User: The target is the bacterial glycine cleavage system transcriptional activator, possibly just one domain of it.

Target sequence: MPLPLFLLTKLRAFESVARHGSFKRAAEELHVTQSALSHHVRHLEAELGMPLVLRSHRRIELTAEGRQLCADCAQGFQGLEAAIDRLRRAARPDTLTLSVAPYFSARWLTPRLGRLWARHPRLHLQLHHAYQPADFLRDPVDAGIGWGDGRWPGVEARLVVPGTLTPVCSPAFLATLPRKIKPRDLRGRRLFHEFDAAHWSAWFATTGVDAGPLDTTRIDDSHALRRTALDGHGFALFFTALVREDLDAGLLVAPFAHTVDPGSAYYLVRPEDRAPSAALQSFTQWLMDEVASAPFA

Starting minibinder, 83 residues: SLWDELEAEGQRRFQQALDEYGGDPEALKRALERARDEYLQFVEDALDAAGVTDPEEREDYRSLVRMQILEAKFIEDLIRAAQ

Folding the sequences together gives this model.
């Protein structure tokens, strides 16, 4: 008898709960709520006509049937995923499709591609530009580089570039301010940020200056935010790790040593339920070597 | 229940895409992507029609849907592996 399409959904839900011993951790792994996960497990038990999971007030225990089914499911899913991974490697051994945050792509990755291709001349790289974390269900991508806190369910995340922010402006705008500028000179001025006005408040807190009411403008695109600073409209909170080229070229200035940690950074992400291809492994190693050779302030 | 209705609708849509598979992997991929997008829209409309406004309750339904989409993609991969 063929396996019904959505019995596999319920088996995957059960296997995850059983492996973690926790609905919470399984729900995090599968990108679902605990209510939805519990729904799937209950429906599996109803379809099989037997209990698999015993819930106590302190933990999850498996029935004897549950322990056997968990082992069988784990072995079955591993075998199927290995077969798929082998076929994907055979079909596209040198191709890597990445979902990449647009600013990181343009300002960090693209300038380094010559060194990537020198090391891996047959690597065929395809870049999908997106602001959201990679959606491995919807998008045909092998990995992603995106902004976030590193805590996406169902993915393995590795830090690439820290998200530390510092105020930057144009030299022309700086020239309109006191010669020995201090953090207090930013009080009452129009300030720009990409993410959260609270980051400006946190920056002032690092300086010991009472900011008072803040006049902030949110610009939710890194390229547009950079342009705002370049055009002399004021100070923008911007990536310390990704502004170096502009500072070296004299296009922007960062007059303060104070920085703020927004709790987010750029991460390399991949599905944790699959082994990486040889192409992805090569890219990952190259990426980490490039990161290790880059100075971060 | 609304759970049962959404689950059944997802099963119908994805099964229809699989039944229309004529041995062309790219046609199967397109059919499943279309079914996914249409099903996602159907779910939002059904939640609105049922008066489900609580964000946590809506997320519960969306979580059910996301697992079905994940397994439909996994089935696509299995079919392609068998070719």
């Amino acid at each position: 008898m063929p396996l019904p399409l959505f019995l596999l959904t319920k088996l995957r839900a059960f296997e995850s709960v059983a492996r973690h011993g926790s609905f919470k951790r399984a729900a995090e792994e599968l990108h679902v709520t605990q209510s939805a996960l519990s729904h799937h497990v209950r429906h599996l038990e109803a379809e099989l006509g037997m209990p698999l999971v015993l819930r106590s007030h302190r933990r999850i225990e498996l029935t004897a049937e549950g322990r056997q089914l968990c082992a069988d499911c784990a072995q079955g899913f591993q075998g199927l995923e290995a077969a798929i991974d082998r076929l994907r490697r055979a079909a596209r051994p040198d191709t890597l499709t990445l979902s990449v945050a647009p600013y990181f792509s343009a300002r960090w990755l693209t300038p380094r591609l010559g060194r990537l291709w020198a090391r891996h001349p047959r690597l065929h790289l395809q870049l999908h530009h997106a602001y959201q974390p990679a959606d491995f269900l919807r998008d045909p991508v092998d990995a992603g580089i995106g902004w976030g806190d590193g805590r996406w369910p169902g993915v393995e995340a590795r830090l690439v570039v820290p998200g530390t922010l510092t105020p930057v402006c144009s030299p022309a705008f700086l020239a309109t301010l006191p010669r020995k500028i201090k953090p207090r000179d930013l009080r009452g001025r129009r300030l720009f940020h990409e993410f959260d006005a609270a980051h400006w408040s946190a920056w002032f807190a690092t300086t010991g200056v009472d900011a008072g009411p803040l006049d902030t403008t949110r610009i939710d695109d890194s390229h547009a935010l950079r342009r705002t600073a370049l055009d002399g409209h004021g100070f923008a909170l911007f990536f310390t790790a990704l502004v170096r080229e502009d500072l070296d070229a004299g296009l922007l200035v960062a007059p303060f040593a104070h920085t703020v940690d927004p709790g987010s950074a750029y991460y390399l992400v991949r599905p944790e339920d699959r082994a990486p291809s040889a192409a992805l492994q090569s890219f990952t190693q190259w990426l980490m070597d490039e990161v290790a050779s880059a100075p971060f302030a | 229940s609304l759970w049962d209705e959404l689950e059944a609708e997802g099963q119908r849509r994805f099964q229809q895409a699989l039944d229309e598979y004529g041995g062309d992997p790219e046609a199967l991929k397109r059919a499943l992507e279309r079914a996914r997008d249409e099903y996602l829209q159907f779910v939002e409309d059904a939640l609105d029609a049922a008066g489900v406004t609580d964000p946590e309750e809506r997320e519960d339904y969306r979580s059910l849907v996301r697992m079905q989409i994940l397994e439909a993609k996994f089935i696509e991969d299995l079919i392609r592996a068998a070719q």

Where is the site?

Advisor: It takes in target residues near the N terminus, between P4 and A13, a mostly helical stretch between L30 and H43, and the helical residues I84 and L87. All structures and binding outcomes here are computed, not measured.

User: What does the mutation E71R do in the binder's third helix?

Advisor: The starting design has no reliable placement on the target, so E71 has no partners to name. The mutant underperforms that design in silico. Its placement is uncertain too, leaving the effect of the charge reversal unexplained.

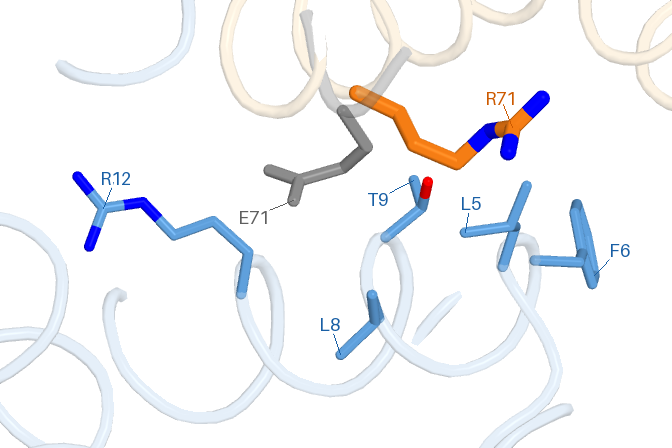
Binder mutation E71R is shown with target L5, F6, L8, T9 and R12, with the old side chain gray, the new one orange and target residues blue. In every panel, a dashed line is a polar contact in that particular model; the text counts only contacts that most of the models share.

User: And Q11D, in the first helix?

Advisor: Q11 has no dependable contacts either. Computed binding stays about the same. Aspartate adds a negative charge without settling the binder's position, and the starting design remains the running best.

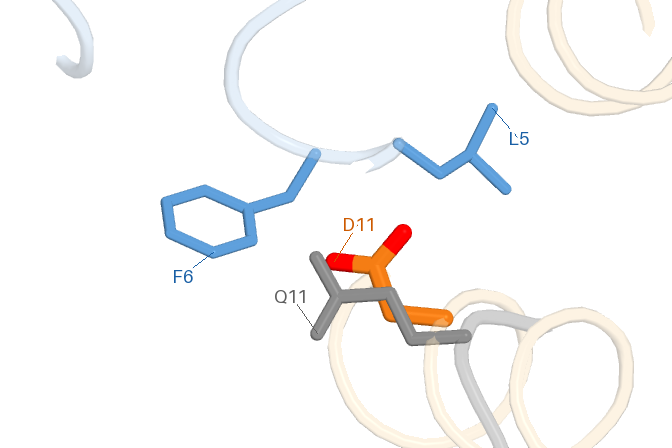
Binder mutation Q11D is shown with target L5 and F6.

User: What about S63E, in the third helix?

Advisor: What S63 touches is unclear, and the mutant comes out behind in the prediction. With the longer, acidic side chain there is still no trustworthy complex to explain why.

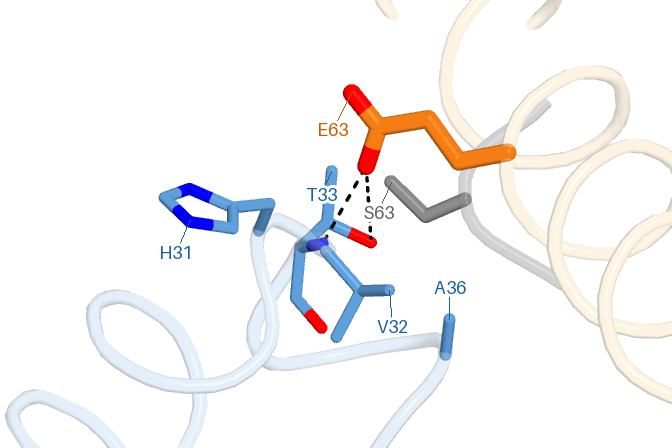
Binder mutation S63E is shown with target H31, V32, T33 and A36.

User: How does Q11K/Q68L fare, changing the first and third helices together?

Advisor: Neither glutamine has assignable contacts. This mutant outperforms the starting design in silico and becomes the running best. The binder now has a defined position, with K11 against target L5 and F6, and L68 against target F6 and T9. Leucine and the hydrocarbon stem of lysine plausibly cover this greasy patch better than glutamines do, though neither mutation can be credited alone.

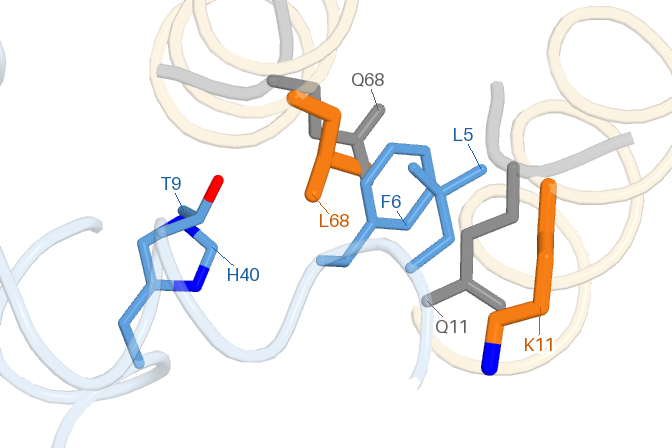
Binder mutations Q11K/Q68L are shown with target L5, F6, T9 and H40.

User: On that background, what does D60H do?

Advisor: D60, in the third helix, hydrogen bonds to target T33 and S35 and rests against the latter. Computed binding goes down. The binder loses its defined placement, perhaps because a short carboxylate suits these hydroxyl-bearing residues better than a bulkier ring.

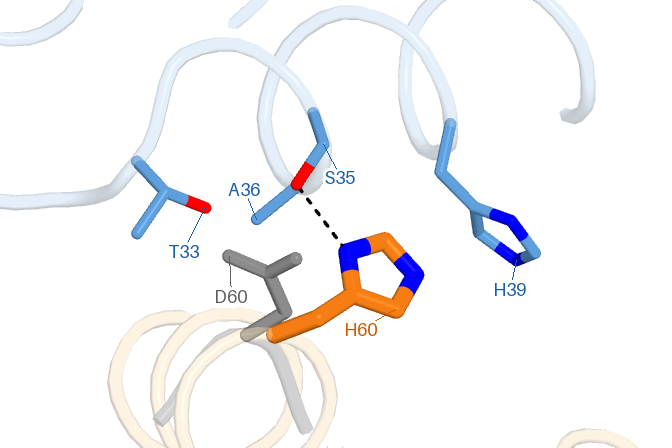
Binder mutation D60H is shown with target T33, S35, A36 and H39.

User: And L64F, one turn along?

Advisor: L64 lies against target A36, H39 and H40. The mutant is a far better predicted binder, so L64F joins Q11K/Q68L in the running best. F64 keeps those partners, reaches target H43 and makes a backbone hydrogen bond to H40. Binder E7 gains a hydrogen bond to target H43, and binder L68 now touches target H40. The larger ring probably fills this histidine-lined surface more fully. That appears to outweigh losing binder D60's hydrogen bond to target S35 and binder D77's salt bridge with target R88.

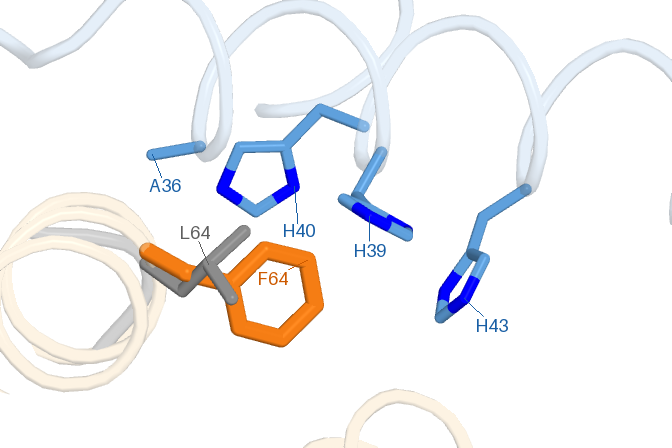
Binder mutation L64F is shown with target A36, H39, H40 and H43.

User: What happens with a different ring there, F64H?

Advisor: F64 sits among target A36, H39, H40 and H43. Computed binding falls sharply. H64 hydrogen bonds to target H40 but loses the packing. Despite some new contacts elsewhere, binder W3 and E7 lose their hydrogen bonds to target H39 and H43, respectively. The position seems to need nonpolar bulk, which the smaller, polar ring cannot supply.

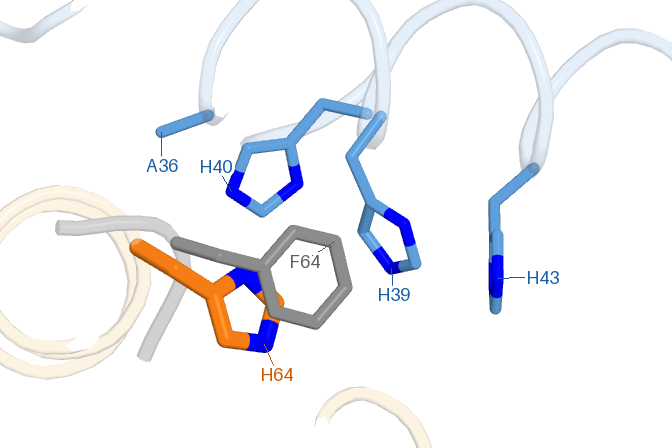
Binder mutation F64H is shown with target A36, H39, H40 and H43.

User: How about E71Y?

Advisor: In the running best, E71 hydrogen bonds to the backbone of target F6 and T9 and to the T9 side chain, while touching F6 and L8. The mutant is a poorer predicted binder. Tyrosine leans on target T9 and R12 without those hydrogen bonds. A carboxylate suits the exposed backbone amides at the start of a helix, which is probably what tyrosine cannot replace.

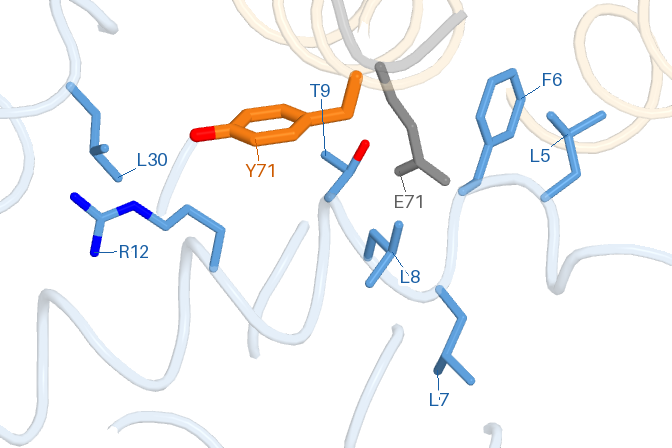
Binder mutation E71Y is shown with target residues including F6, L8, T9 and R12.

User: What does F14L/Q15H do in the first helix?

Advisor: F14 contacts target F6, while Q15 only grazes target L5. The pair underperforms the running best in silico. L14 touches both target residues and H15 meets L5, but binder E7 loses target F6, and binder K11 sits near the similarly charged target K10. Repulsion or lost aromatic packing could contribute, but the two mutations cannot be separated.

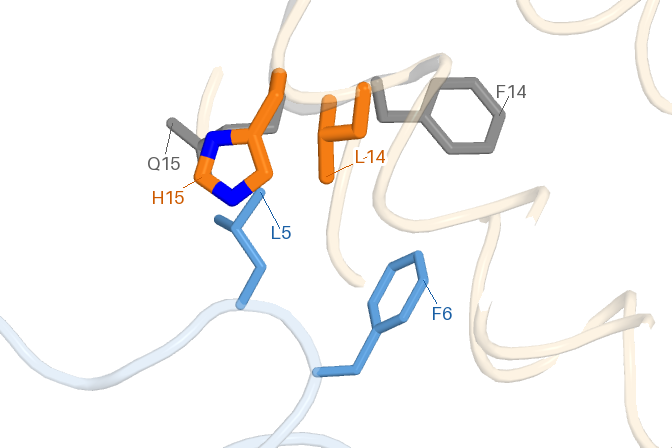
Binder mutations F14L/Q15H are shown with target L5 and F6.

User: And M67W/A81L, enlarging two third-helix residues?

Advisor: M67 nestles against target T9, V32 and H40, with a backbone hydrogen bond to T9, and A81 touches target L87. This mutant comes out behind in the prediction. W67 additionally reaches target R12, A13 and L30, and L81 still meets target L87, but binder L68 loses target T9. The added bulk may disturb neighboring packing, though either mutation could be responsible. Touching more residues need not improve predicted binding.

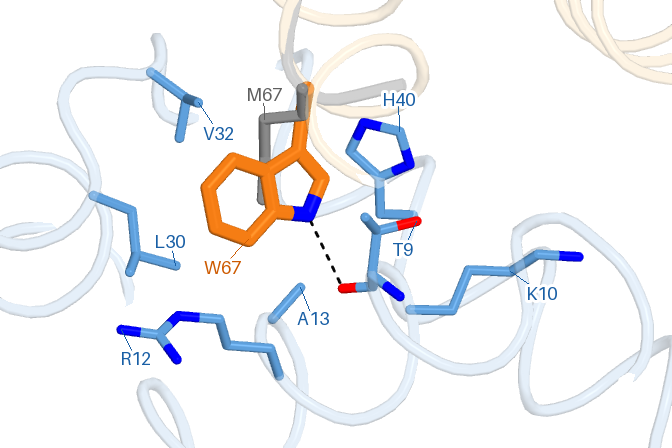
Binder mutation M67W is shown with target residues including T9, R12, A13, L30, V32 and H40.

User: What comes of K11L/L78R?

Advisor: K11 covers target L5 and F6, and L78, in the third helix, contacts target I84. Computed binding goes down steeply. L11 keeps the same partners, whereas R78 finds no lasting contact. Losing the hydrophobic contact with target I84 is a plausible cause, although the change at binder position 11 may also matter.

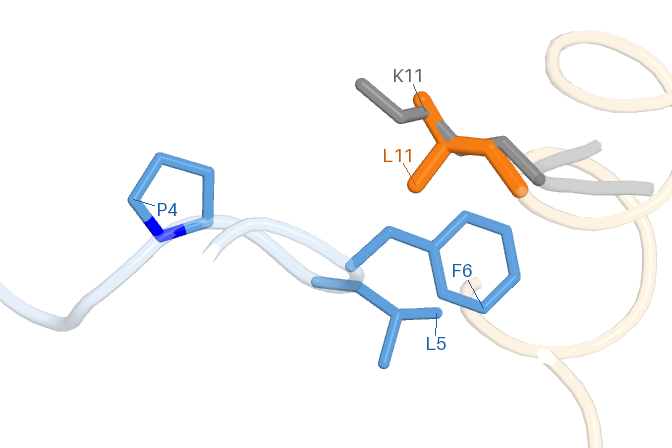
Binder mutation K11L is shown with target P4, L5 and F6.

User: And D4S/S63W?

Advisor: D4, in the first helix, hydrogen bonds to target H43. S63 rests on target T33 and hydrogen bonds to its backbone. The mutant is a far poorer predicted binder and can no longer be placed reliably. Tryptophan may crowd a close approach, and S4 may not replace aspartate's hydrogen bond, but there are no dependable contacts to confirm either idea.

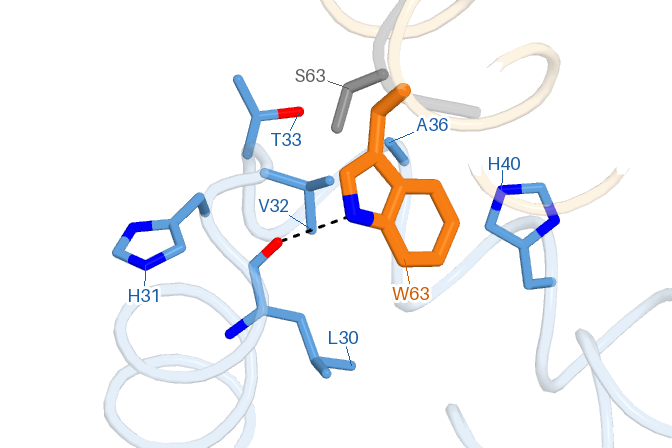
Binder mutation S63W is shown with target residues including V32, T33 and A36.

User: What about L18F, in the first helix?

Advisor: L18 only brushes target L5. The mutant comes out about level in the prediction, and the running best keeps leucine. F18 makes similarly marginal contact, suggesting that this position is too peripheral for the larger ring to matter.

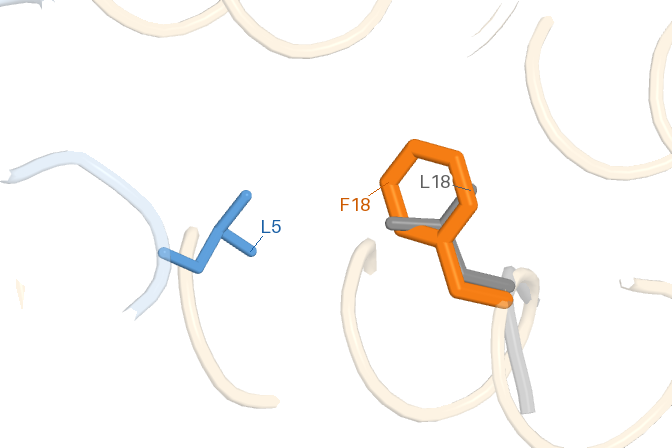
Binder mutation L18F is shown with target L5.

User: How does W3Q fare, near the start of that helix?

Advisor: W3 lies against target H39 and hydrogen bonds to it. The mutant underperforms in silico by a wide margin. Glutamine retains both kinds of interaction, so the contacts alone do not explain the drop. The broad indole ring may bury more surface than a flexible amide can.

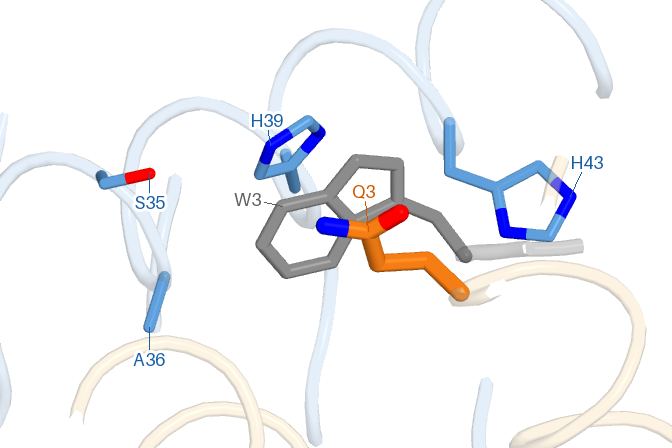
Binder mutation W3Q is shown with target S35, A36, H39 and H43.

User: What does L68V/E71W do?

Advisor: L68 spans target F6, T9 and H40, while E71 hydrogen bonds to target F6 and T9 and touches L8. The pair comes out far behind in the prediction. V68 reaches only target F6, and W71 lies against target L5 and L8 without the hydrogen bonds. Shorter reach and lost polar anchoring could both contribute.

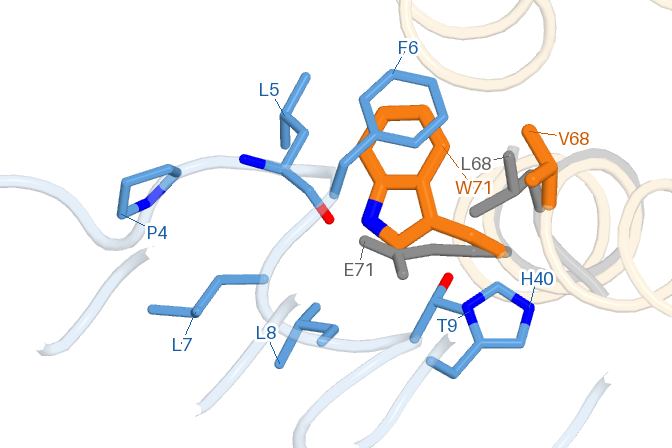
Binder mutations L68V/E71W are shown with target residues including L5, F6, L8, T9 and H40.

User: And D60E/E71H?

Advisor: D60 hydrogen bonds to target T33 and touches S35, and E71 has its hydrogen bonds to target F6 and T9. Computed binding drops greatly. E60 still touches target S35 but loses the bond to T33. H71 contacts target L5, F6, L8 and T9, bonding to the F6 backbone and T9 side chain but no longer to the T9 backbone. Side-chain length at binder position 60 and charge at 71 may both matter, in unknown proportions.

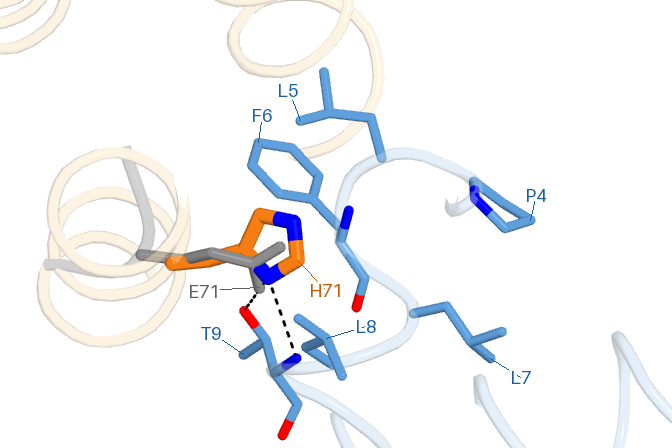
Binder mutation E71H is shown with target residues P4 through T9.

User: What about L68A on its own?

Advisor: L68 bridges target F6, T9 and H40. The mutant is a much poorer predicted binder. Alanine retains only target F6, while binder K11 loses target L5 and sits close to the positive target K10. This single mutation suggests that leucine's reach matters, consistent with the contacts that valine also loses.

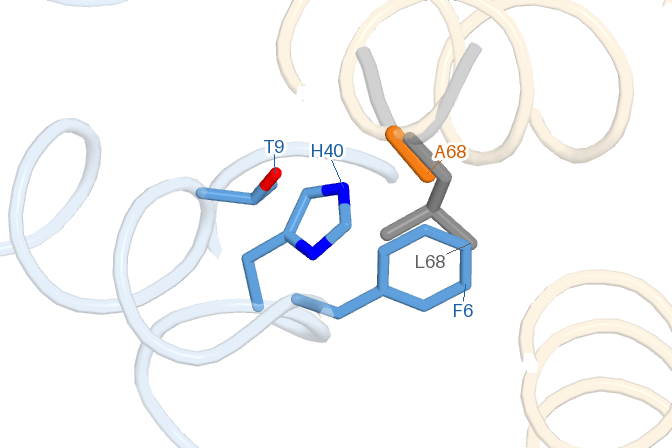
Binder mutation L68A is shown with target F6, T9 and H40.

User: Which design is best overall?

Advisor: The Q11K/L64F/Q68L mutant, which far outperforms the starting design in silico and has a confidently predicted interface.

Its sequence is: SLWDELEAEGKRRFQQALDEYGGDPEALKRALERARDEYLQFVEDALDAAGVTDPEEREDYRSFVRMLILEAKFIEDLIRAAQ

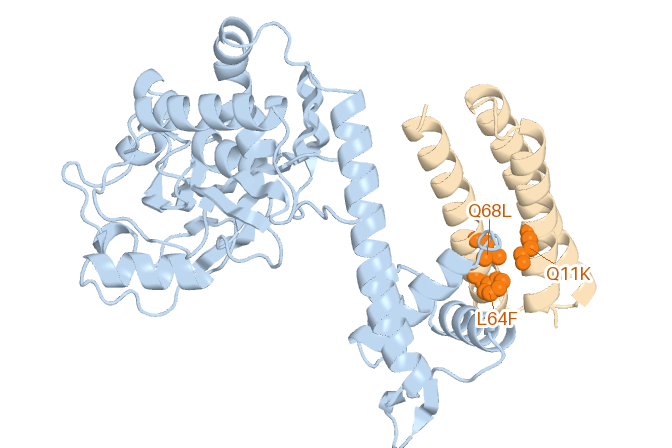
The whole final complex is shown with the target pale blue, the binder pale orange and the side chains changed by Q11K/L64F/Q68L as orange spheres.

User: What does this target want from a binder?

Advisor: The predictions favor a hydrophobic center on the binder's third helix. That means a nonpolar aromatic ring at 64 against target A36, H39, H40 and H43, and a leucine-sized side chain at 68 spanning target F6, T9 and H40. Flexible binder M67 sits alongside, and binder F74, L78 and A81 extend the nonpolar face to target L8, I84 and L87, respectively.

Around that center, they favor polar anchors: glutamate at 71 for the target backbone at F6 and T9, and short aspartate and serine at 60 and 63 for target T33. On the first helix, they favor tryptophan at 3 against target H39. Binder D4 and E7 hydrogen bond to target H43, E7 also pairs with target K10, and binder K11 and F14 cover the patch around target F6, though their individual contributions are not isolated.

The predictions argue against a polar ring at binder position 64, smaller side chains at 3 or 68, and replacing D60 or E71. More tentatively, since the evidence comes from paired mutations, they disfavor extra bulk at 63 or 67 and a charge at 78.